User: A loop tryptophan stands out in the binding site of this target, a cellulose binding domain-containing protein from Micromonospora.

The target sequence is: MTGRYRVVQSFDGGFIGEVLIVNASRVDRGWTVRIHFGRGRLVTSWVEGAPQGTARQFDGGFSYVSGVSVPAGGSVPLRFHMEWASSTPRGCTVDGVRCSGL

The starting nanobody is: QWQLVESGGGLVQAGGSLRLSCTASGFTLSTYRTGWYRQTAGNEREWVAFIERSGKTYYADSVKGRFTISRDNAKNTVYLQMNSLKPEDTAVYYCATYSRGRGFTTSWGQGTPVTVSS

The two are predicted to dock like this:
Amino acid sequence: MTGRYRVVQSFDGGFIGEVLIVNASRVDRGWTVRIHFGRGRLVTSWVEGAPQGTARQFDGGFSYVSGVSVPAGGSVPLRFHMEWASSTPRGCTVDGVRCSGL
Amino acid sequence: QWQLVESGGGLVQAGGSLRLSCTASGFTLSTYRTGWYRQTAGNEREWVAFIERSGKTYYADSVKGRFTISRDNAKNTVYLQMNSLKPEDTAVYYCATYSRGRGFTTSWGQGTPVTVSS
């Protein structure tokens, strides 16, 4: 399971970010994202085109546990709105593997 | 006390239009950034549109060209004009503002349901 980070939209003082979760394996897999920015608050997070998982906010970041598996060879975008933060992460992992796009 | 109240939701045919309202009480809405979000059954709230204090607007790709966010300062209200509605726009729509006070504060309304029939 891998993740690619990008900024979808920047605002004054906040942004919409994305981690694209990619399942390059031959089996359906769940996933866990952990991302932090050093400051700021999560407004909301969502997975586009898939059932919800569970977000746990911490100071300056959040973790997100998938609600359903990503199909073998598939992908899903995790998107989120952060406020009071710059869009450059201090850390980003999917299942402990460092995200690309940093 | 700060409150946001959404209204204007309802049942509409695909291709139709609705205008949602988000009216603030207890504060001046134009001094804060305001967003519209939507939540389908079994999902989280996803971002739809955003208006800055300056009046600059932003839209999610799925609604660009169909939805317009605007603000009427005299009515202390932010609107979401939704045109060319599709069944996938069916959701509960929420507005939210963001302030820095004692801790970071997000103020949400109660939501207004929108159903788009095919």
């Amino acid at each position: 399971m891998t993740g690619r980070y990008r900024v979808v939209q920047s605002f004054d003082g906040g942004f919409i970010g994305e981690v694209l979760i990619v399942n390059a394996s031959r089996v359906d897999r769940g996933w866990t994202v952990r991302i932090h920015f050093g400051r700021g608050r999560l407004v909301t997070s969502w997975v586009e085109g898939a059932p919800q998982g569970t977000a746990r906010q911490f100071d300056g970041g959040f973790s997100y546990v998938s609600g359903v598996s990503v199909p073998a060879g598939g992908s899903v975008p995790l998107r989120f709105h952060m406020e009071w933060a710059s869009s450059t992460p201090r850390g980003c992992t999917v299942d402990g593997v460092r995200c690309s796009g940093l | 006390q700060w409150q946001l109240v959404e209204s204007g939701g309802g049942l509409v045919q695909a291709g139709g239009s609705l205008r949602l309202s988000c009216t603030a009480s207890g504060f001046t809405l134009s001094t804060y950034r305001t967003g519209w979000y939507r939540q389908t059954a079994g999902n989280e709230r996803e971002w739809v549109a955003f208006i800055e204090r300056s009046g600059k607007t932003y839209y999610a790709d799925s609604v660009k060209g169909r939805f317009t966010i605007s603000r009427d300062n005299a009515k202390n209200t932010v609107y979401l004009q939704m045109n060319s509605l599709k069944p996938e726009d069916t959701a509960v729509y929420y507005c939210a503002t963001y302030s820095r006070g004692r801790g970071f504060t997000t103020s949400w309304g109660q939501g207004t349901p929108v159903t788009v029939s095919s």

How do they meet?

Reply: That tryptophan, target W84, touches the binder's CDR3 loop. CDR2 lies against target F11 and D12, while framework residues cover target V43, T44, W46 and H81. Numbering runs sequentially along each chain, without an antibody scheme. All structures and binding effects here come from computation rather than experiment. Each design is compared with the best so far, called the reference.

User: Binder E52 in CDR2 hydrogen-bonds to the backbone of target D12, and R100 in CDR3 rests on target W84. Does E52L+R100F tend to improve or spoil binding?

Reply: It is predicted to spoil it badly, so the start remains the reference. F100 touches target E83 and W84, but L52 only grazes D12. The replacements remove like-charge pairings with target D12 and R39, yet the lost hydrogen bond may matter more.

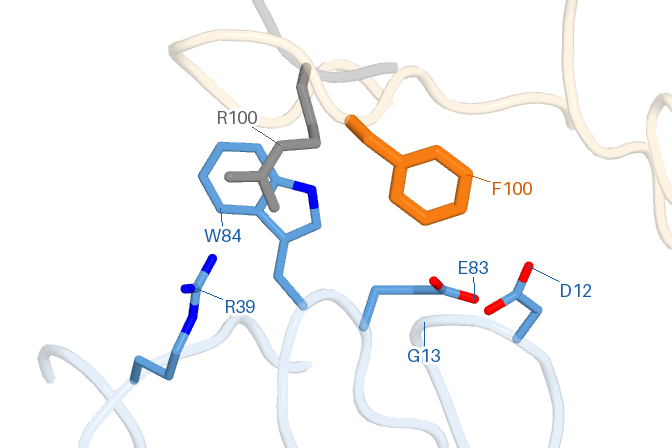
R100F is shown near target R39, E83 and W84, with the old side chain gray, the new one orange and target residues blue. In every panel, a dashed line is a polar contact in that particular model; only those that persist from model to model count as bonds in the text.

User: In CDR3, F104 lies against target R41 and W84, while T106 just brushes target V43. Is the binder improved by F104Y+T106I?

Reply: It appears so in the predictions, and this becomes the reference. Y104 keeps both partners, and I106 settles against target V43 and W84. A larger nonpolar side chain plausibly suits that hydrophobic patch, though either replacement could contribute.

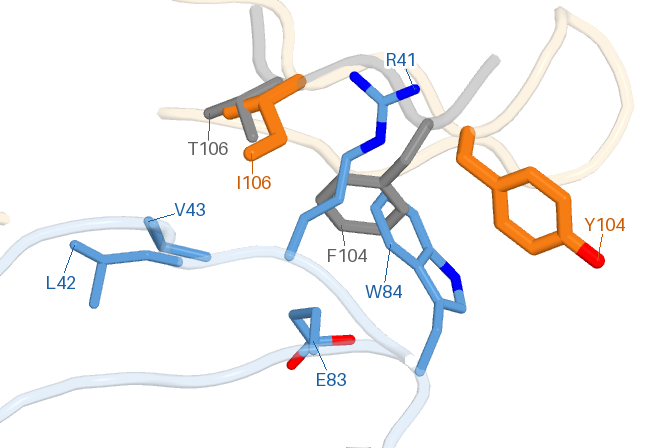
F104Y+T106I is shown with target R41, V43 and W84.

User: Y98 in CDR3 contacts target V43, H81, E83 and W84, sharing V43 and W84 with binder I106. Is Y98H+I106F worse at binding than the reference?

Reply: Yes, it is predicted to be far worse, and is dropped. H98 scarcely reaches target H81 and E83, and F106 keeps only V43. Both lose target W84, suggesting that a smaller polar ring and a bulkier neighbor cover this patch poorly.

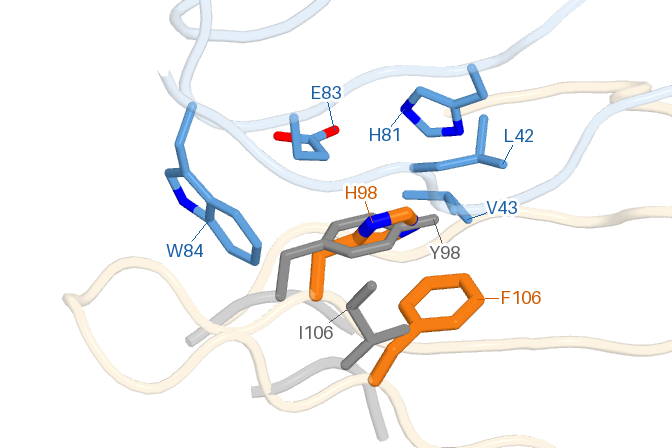
Y98H+I106F is shown with target V43, H81, E83 and W84.

User: Binder E52 holds the backbone of target D12, and T105 in CDR3 skims target W84. Is the interaction likely to be reinforced by E52Y+T105V?

Reply: No, it is expected to be severely undermined, so the reference stands. No reliable bound arrangement emerges, leaving no contacts to explain the result.

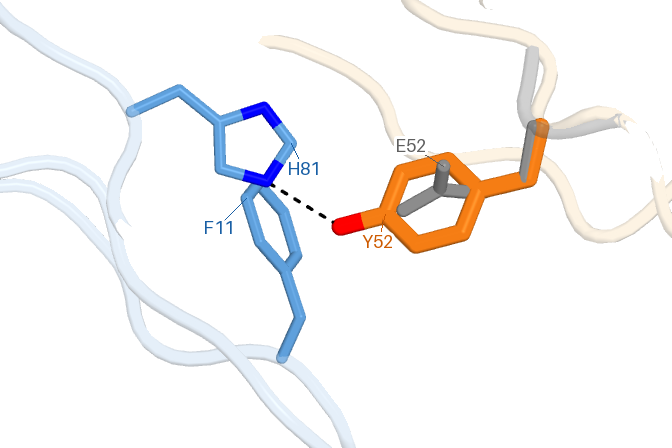
E52Y is shown near target F11 and H81, with the old binder laid onto the new pose.

User: S99 in CDR3 grazes target W84, and binder I106 sits against target V43 and W84. Does S99G+I106A tend to help or harm binding?

Reply: It greatly harms predicted binding and is discarded. A106 makes no lasting contact, and binder Y98 and Y104 also lose their packing against target W84. Alanine is probably too short to support this cluster, and glycine may loosen the loop.

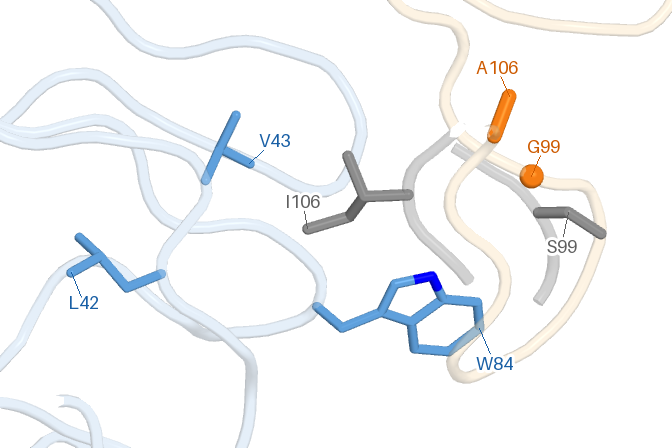
S99G+I106A is shown with target L42, V43 and W84.

User: Y58 in CDR2 covers target Q9 and F11, while binder Y104 covers target R41 and W84. Is the binder improved by Y58N+Y104R?

Reply: It appears not; predicted binding worsens sharply, and the reference stays. The binder cannot be placed with confidence, so any reason is tentative. Two aromatic contacts are given up, and arginine might be repelled by target R41.

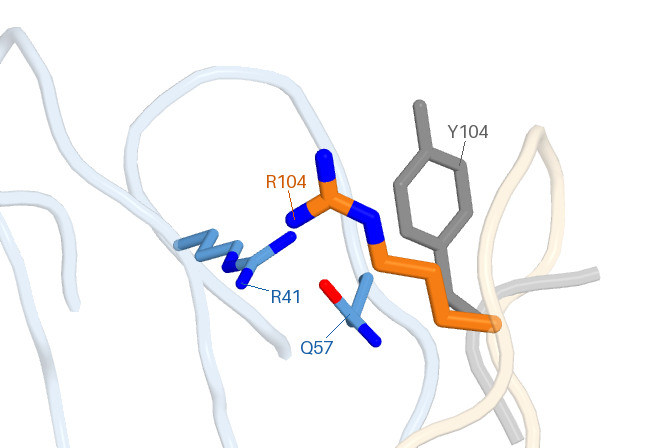
Y104R is shown near target R41 and Q57, with the old binder laid onto the new pose.

User: Binder E52 touches target D12, and binder Y98 spans target V43, H81, E83 and W84. Is E52S+Y98A worse than the reference?

Reply: Yes, its computed binding is much worse, and it is set aside. The pose shifts, S52 has no steady partner, and A98 hardly reaches target E83 and W84. Binder I106 loses W84 too. Shortening both side chains probably removes support at two separate points.

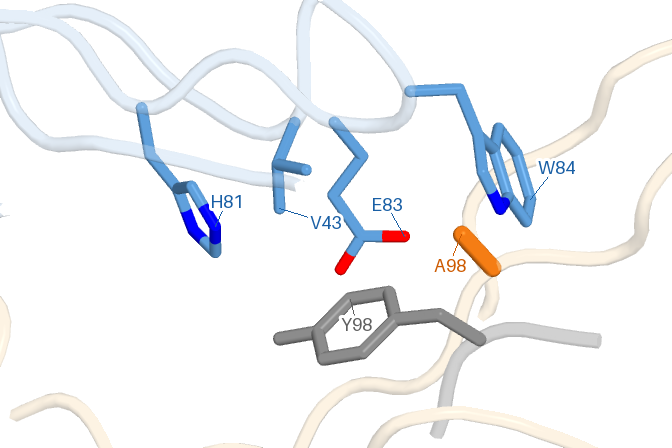
Y98A is shown with target V43, H81, E83 and W84.

User: R33 in CDR1 forms a salt bridge with target E83 and, like binder E52, hydrogen-bonds to the backbone of target D12. Is R33K+E52L likely to reinforce the interaction?

Reply: No, it is predicted to undermine it heavily, and neither replacement is kept. K33 preserves both polar links, while L52 loses its hydrogen bond and only skims target F11 and D12. That casts suspicion on leucine without clearing lysine.

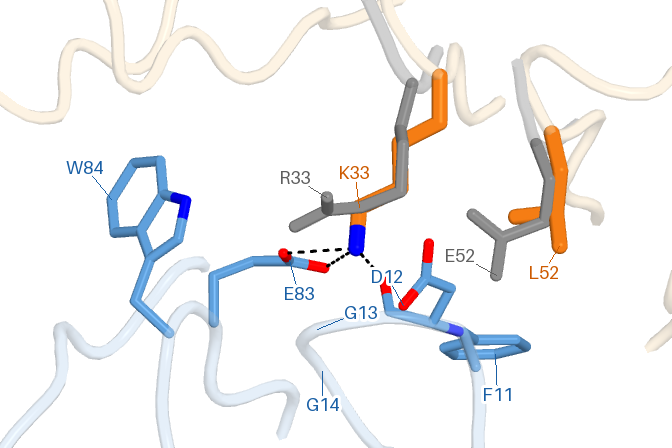
R33K+E52L is shown with target F11, D12 and E83.

User: Binder Y98 still meets target V43, H81, E83 and W84. Does Y98F tend to improve or spoil binding?

Reply: It improves predicted binding, and joins Y104 and I106 in the reference. F98 keeps the same partners. The ring seems to supply the useful packing, while the hydroxyl may be costly to bury without a hydrogen bond.

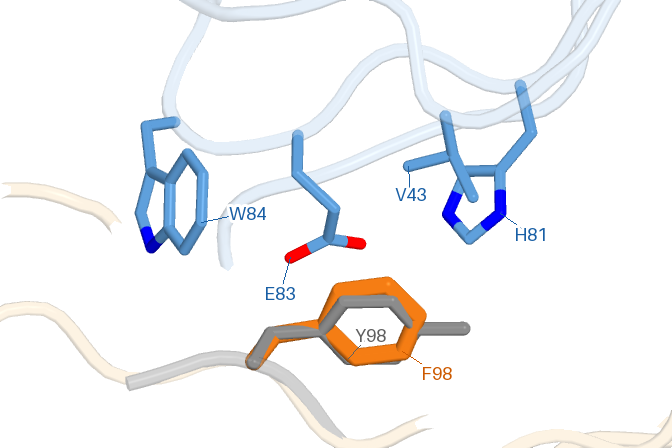
Y98F is shown with target V43, H81, E83 and W84.

User: In this reference, binder I106 touches target R41, V43 and W84. Is the binder improved by I106L?

Reply: It appears not; modelled binding worsens, so isoleucine stays. L106 retains only target V43. The two side chains are equal in size, so the position of the branch probably determines how well they fit.

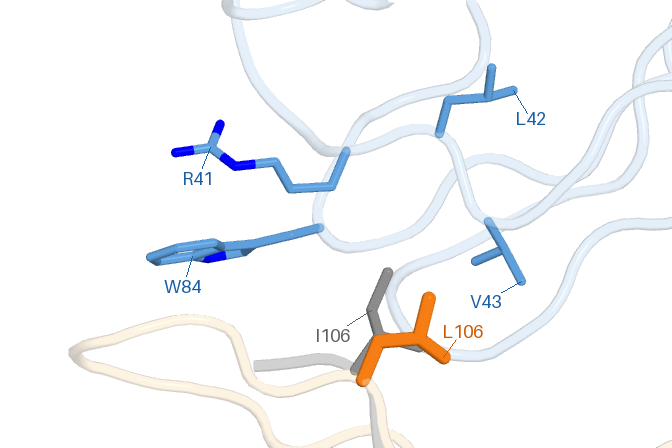
I106L is shown with target R41, V43 and W84.

User: Binder Y58 rests on target Q9 and F11. Binder Y104 touches target W84 and makes a backbone hydrogen bond to target R41. Is Y58W+Y104F worse than the reference?

Reply: Yes, it is predicted to be worse, and is not kept. Both new rings preserve those contacts, although binder R100 slips off target W84. The contacts at the replaced positions do not explain the decline.

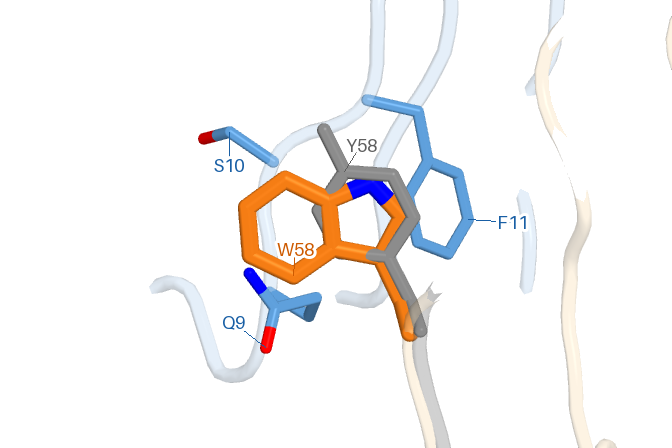
Y58W is shown with target Q9, S10 and F11.

User: Starting from those same tyrosines, one on target Q9 and F11 and the other on R41 and W84, is Y58L+Y104N likely to reinforce the interaction?

Reply: No, it is expected to weaken it greatly, so both tyrosines remain. L58 keeps its partners, and N104 touches target W84 but loses the bond to R41. Target W84 gains a backbone hydrogen bond from binder S99 but loses binder F98. The smaller side chains may let the surrounding packing rearrange unfavorably.

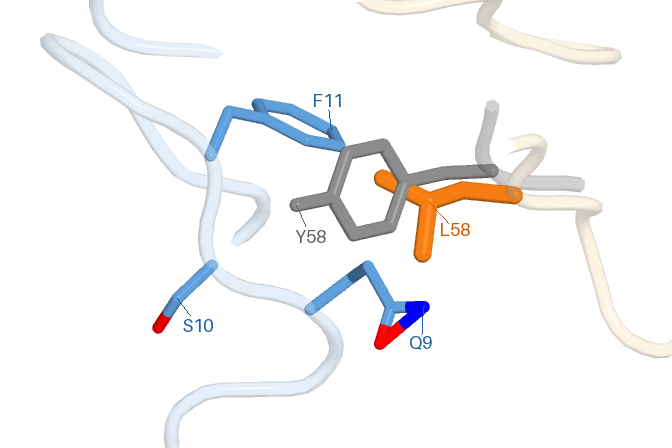
Y58L is shown with target Q9, S10 and F11.

User: Binder R33 links the backbone of target D12 with the charge of target E83. Does R33L tend to help or harm binding?

Reply: It harms predicted binding severely, so arginine stays. L33 loses both links and merely brushes target E83. A new salt bridge from binder R53 to target D12 does not make up for it. This acidic patch appears to need a positive hydrogen-bond donor at binder position 33.

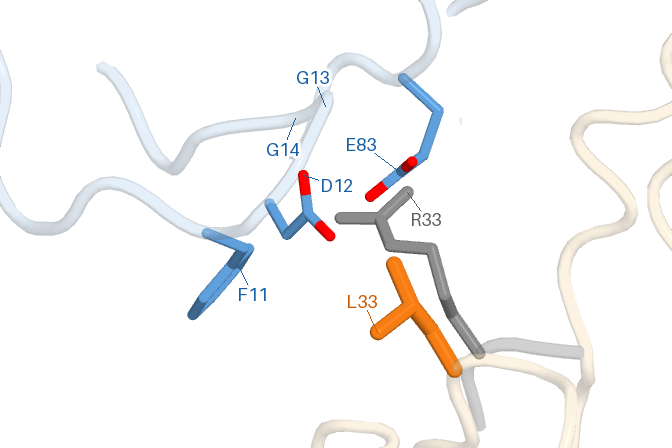
R33L is shown with target F11, D12 and E83.

User: L29 in CDR1 has no steady target contact, and F50 in CDR2 lies against target F11 and H81. Is the binder improved by L29I+F50Y?

Reply: It appears so; predicted binding improves, and both replacements enter the reference. Y50 keeps the ring contacts and adds packing and a hydrogen bond with target E83, while I29 still has no steady partner. The new hydroxyl is a plausible cause, though it is not tested alone.

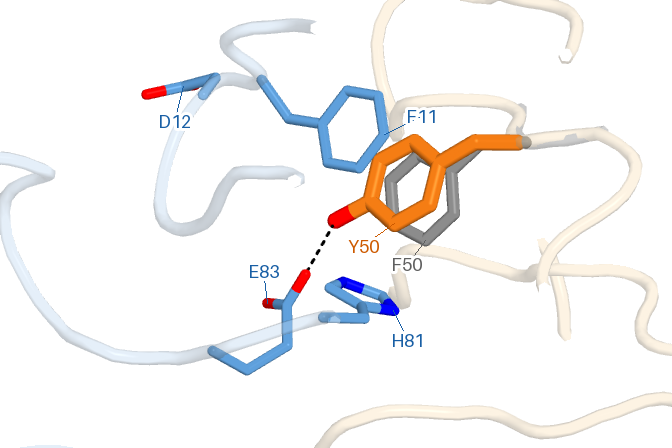
F50Y is shown with target F11, H81 and E83.

User: Binder Y104 now hydrogen-bonds to target R39, keeps its backbone bond to R41, and lies against R41 and W84. Is Y104D worse than the reference?

Reply: Yes, it is predicted to be far worse, and tyrosine is retained. The binder adopts a different pose, with D104 against target A55. A negative charge might seem suited to the two target arginines, but it apparently cannot stand in for the ring's reach and surface.

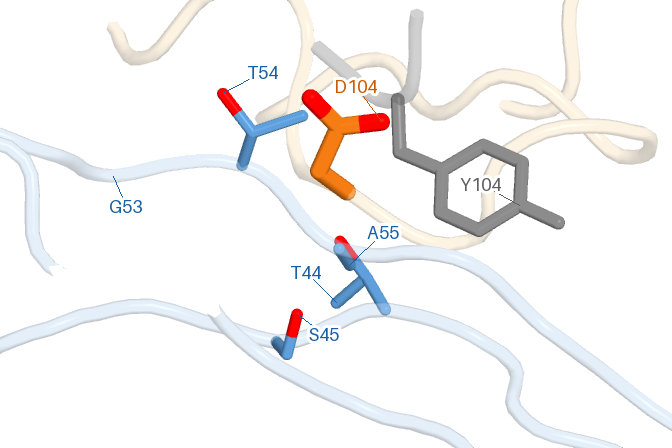
Y104D is shown near target G53, T54 and A55, with the old binder laid onto the new pose.

User: Binder F98 nestles among target V43, H81, E83 and W84. Is the interaction likely to be reinforced by F98Y?

Reply: No, it is predicted to be strongly undermined, so F98 stays. No dependable pose emerges, although earlier references accommodate Y98. Its hydroxyl might now crowd binder Y50 near target E83, but there are no contacts to confirm that.

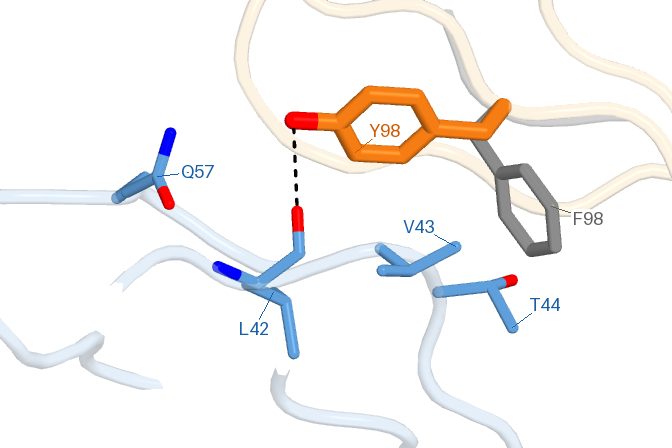
F98Y is shown near target L42, V43 and T44, with the old binder laid onto the new pose.

User: Which design is best overall?

Reply: The one carrying L29I+F50Y+Y98F+F104Y+T106I, which has a confidently modelled interface and is predicted to bind far better than the start.

Its sequence is: QWQLVESGGGLVQAGGSLRLSCTASGFTISTYRTGWYRQTAGNEREWVAYIERSGKTYYADSVKGRFTISRDNAKNTVYLQMNSLKPEDTAVYYCATFSRGRGYTISWGQGTPVTVSS

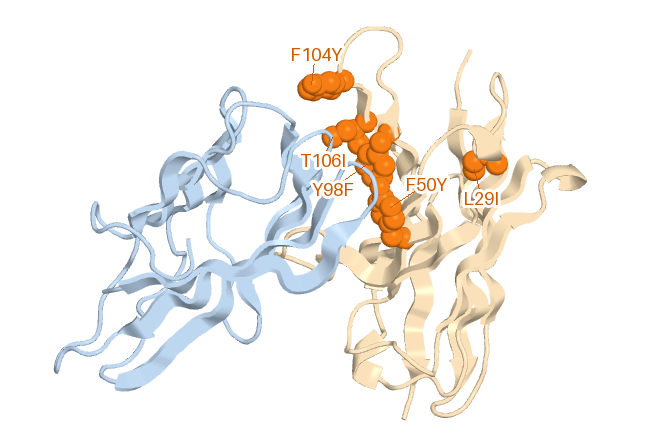
The whole final complex is shown with the target pale blue, the binder pale orange and the side chains that differ from the start as orange spheres.

User: What does this target want from a binder?

Reply: The predictions favor a closely fitted CDR3 cluster around target V43 and W84: phenylalanine at 98, isoleucine at 106, and tyrosine at 104 reaching target R39 and R41. Near target D12 and E83, they favor polar links from binder R33, Y50 and E52, with binder Y58 covering target Q9 and F11. Support for positions 50, 52 and 58 comes only from paired replacements. Framework Y37, R45, W47 and W108 also carry contacts but are untested.

The predictions argue against shrinking the aromatic side chains, reshaping I106, putting leucine at 33, or restoring the hydroxyl at 98. They also caution against removing E52 merely because it sits near a like charge, since every design that replaces it fares far worse.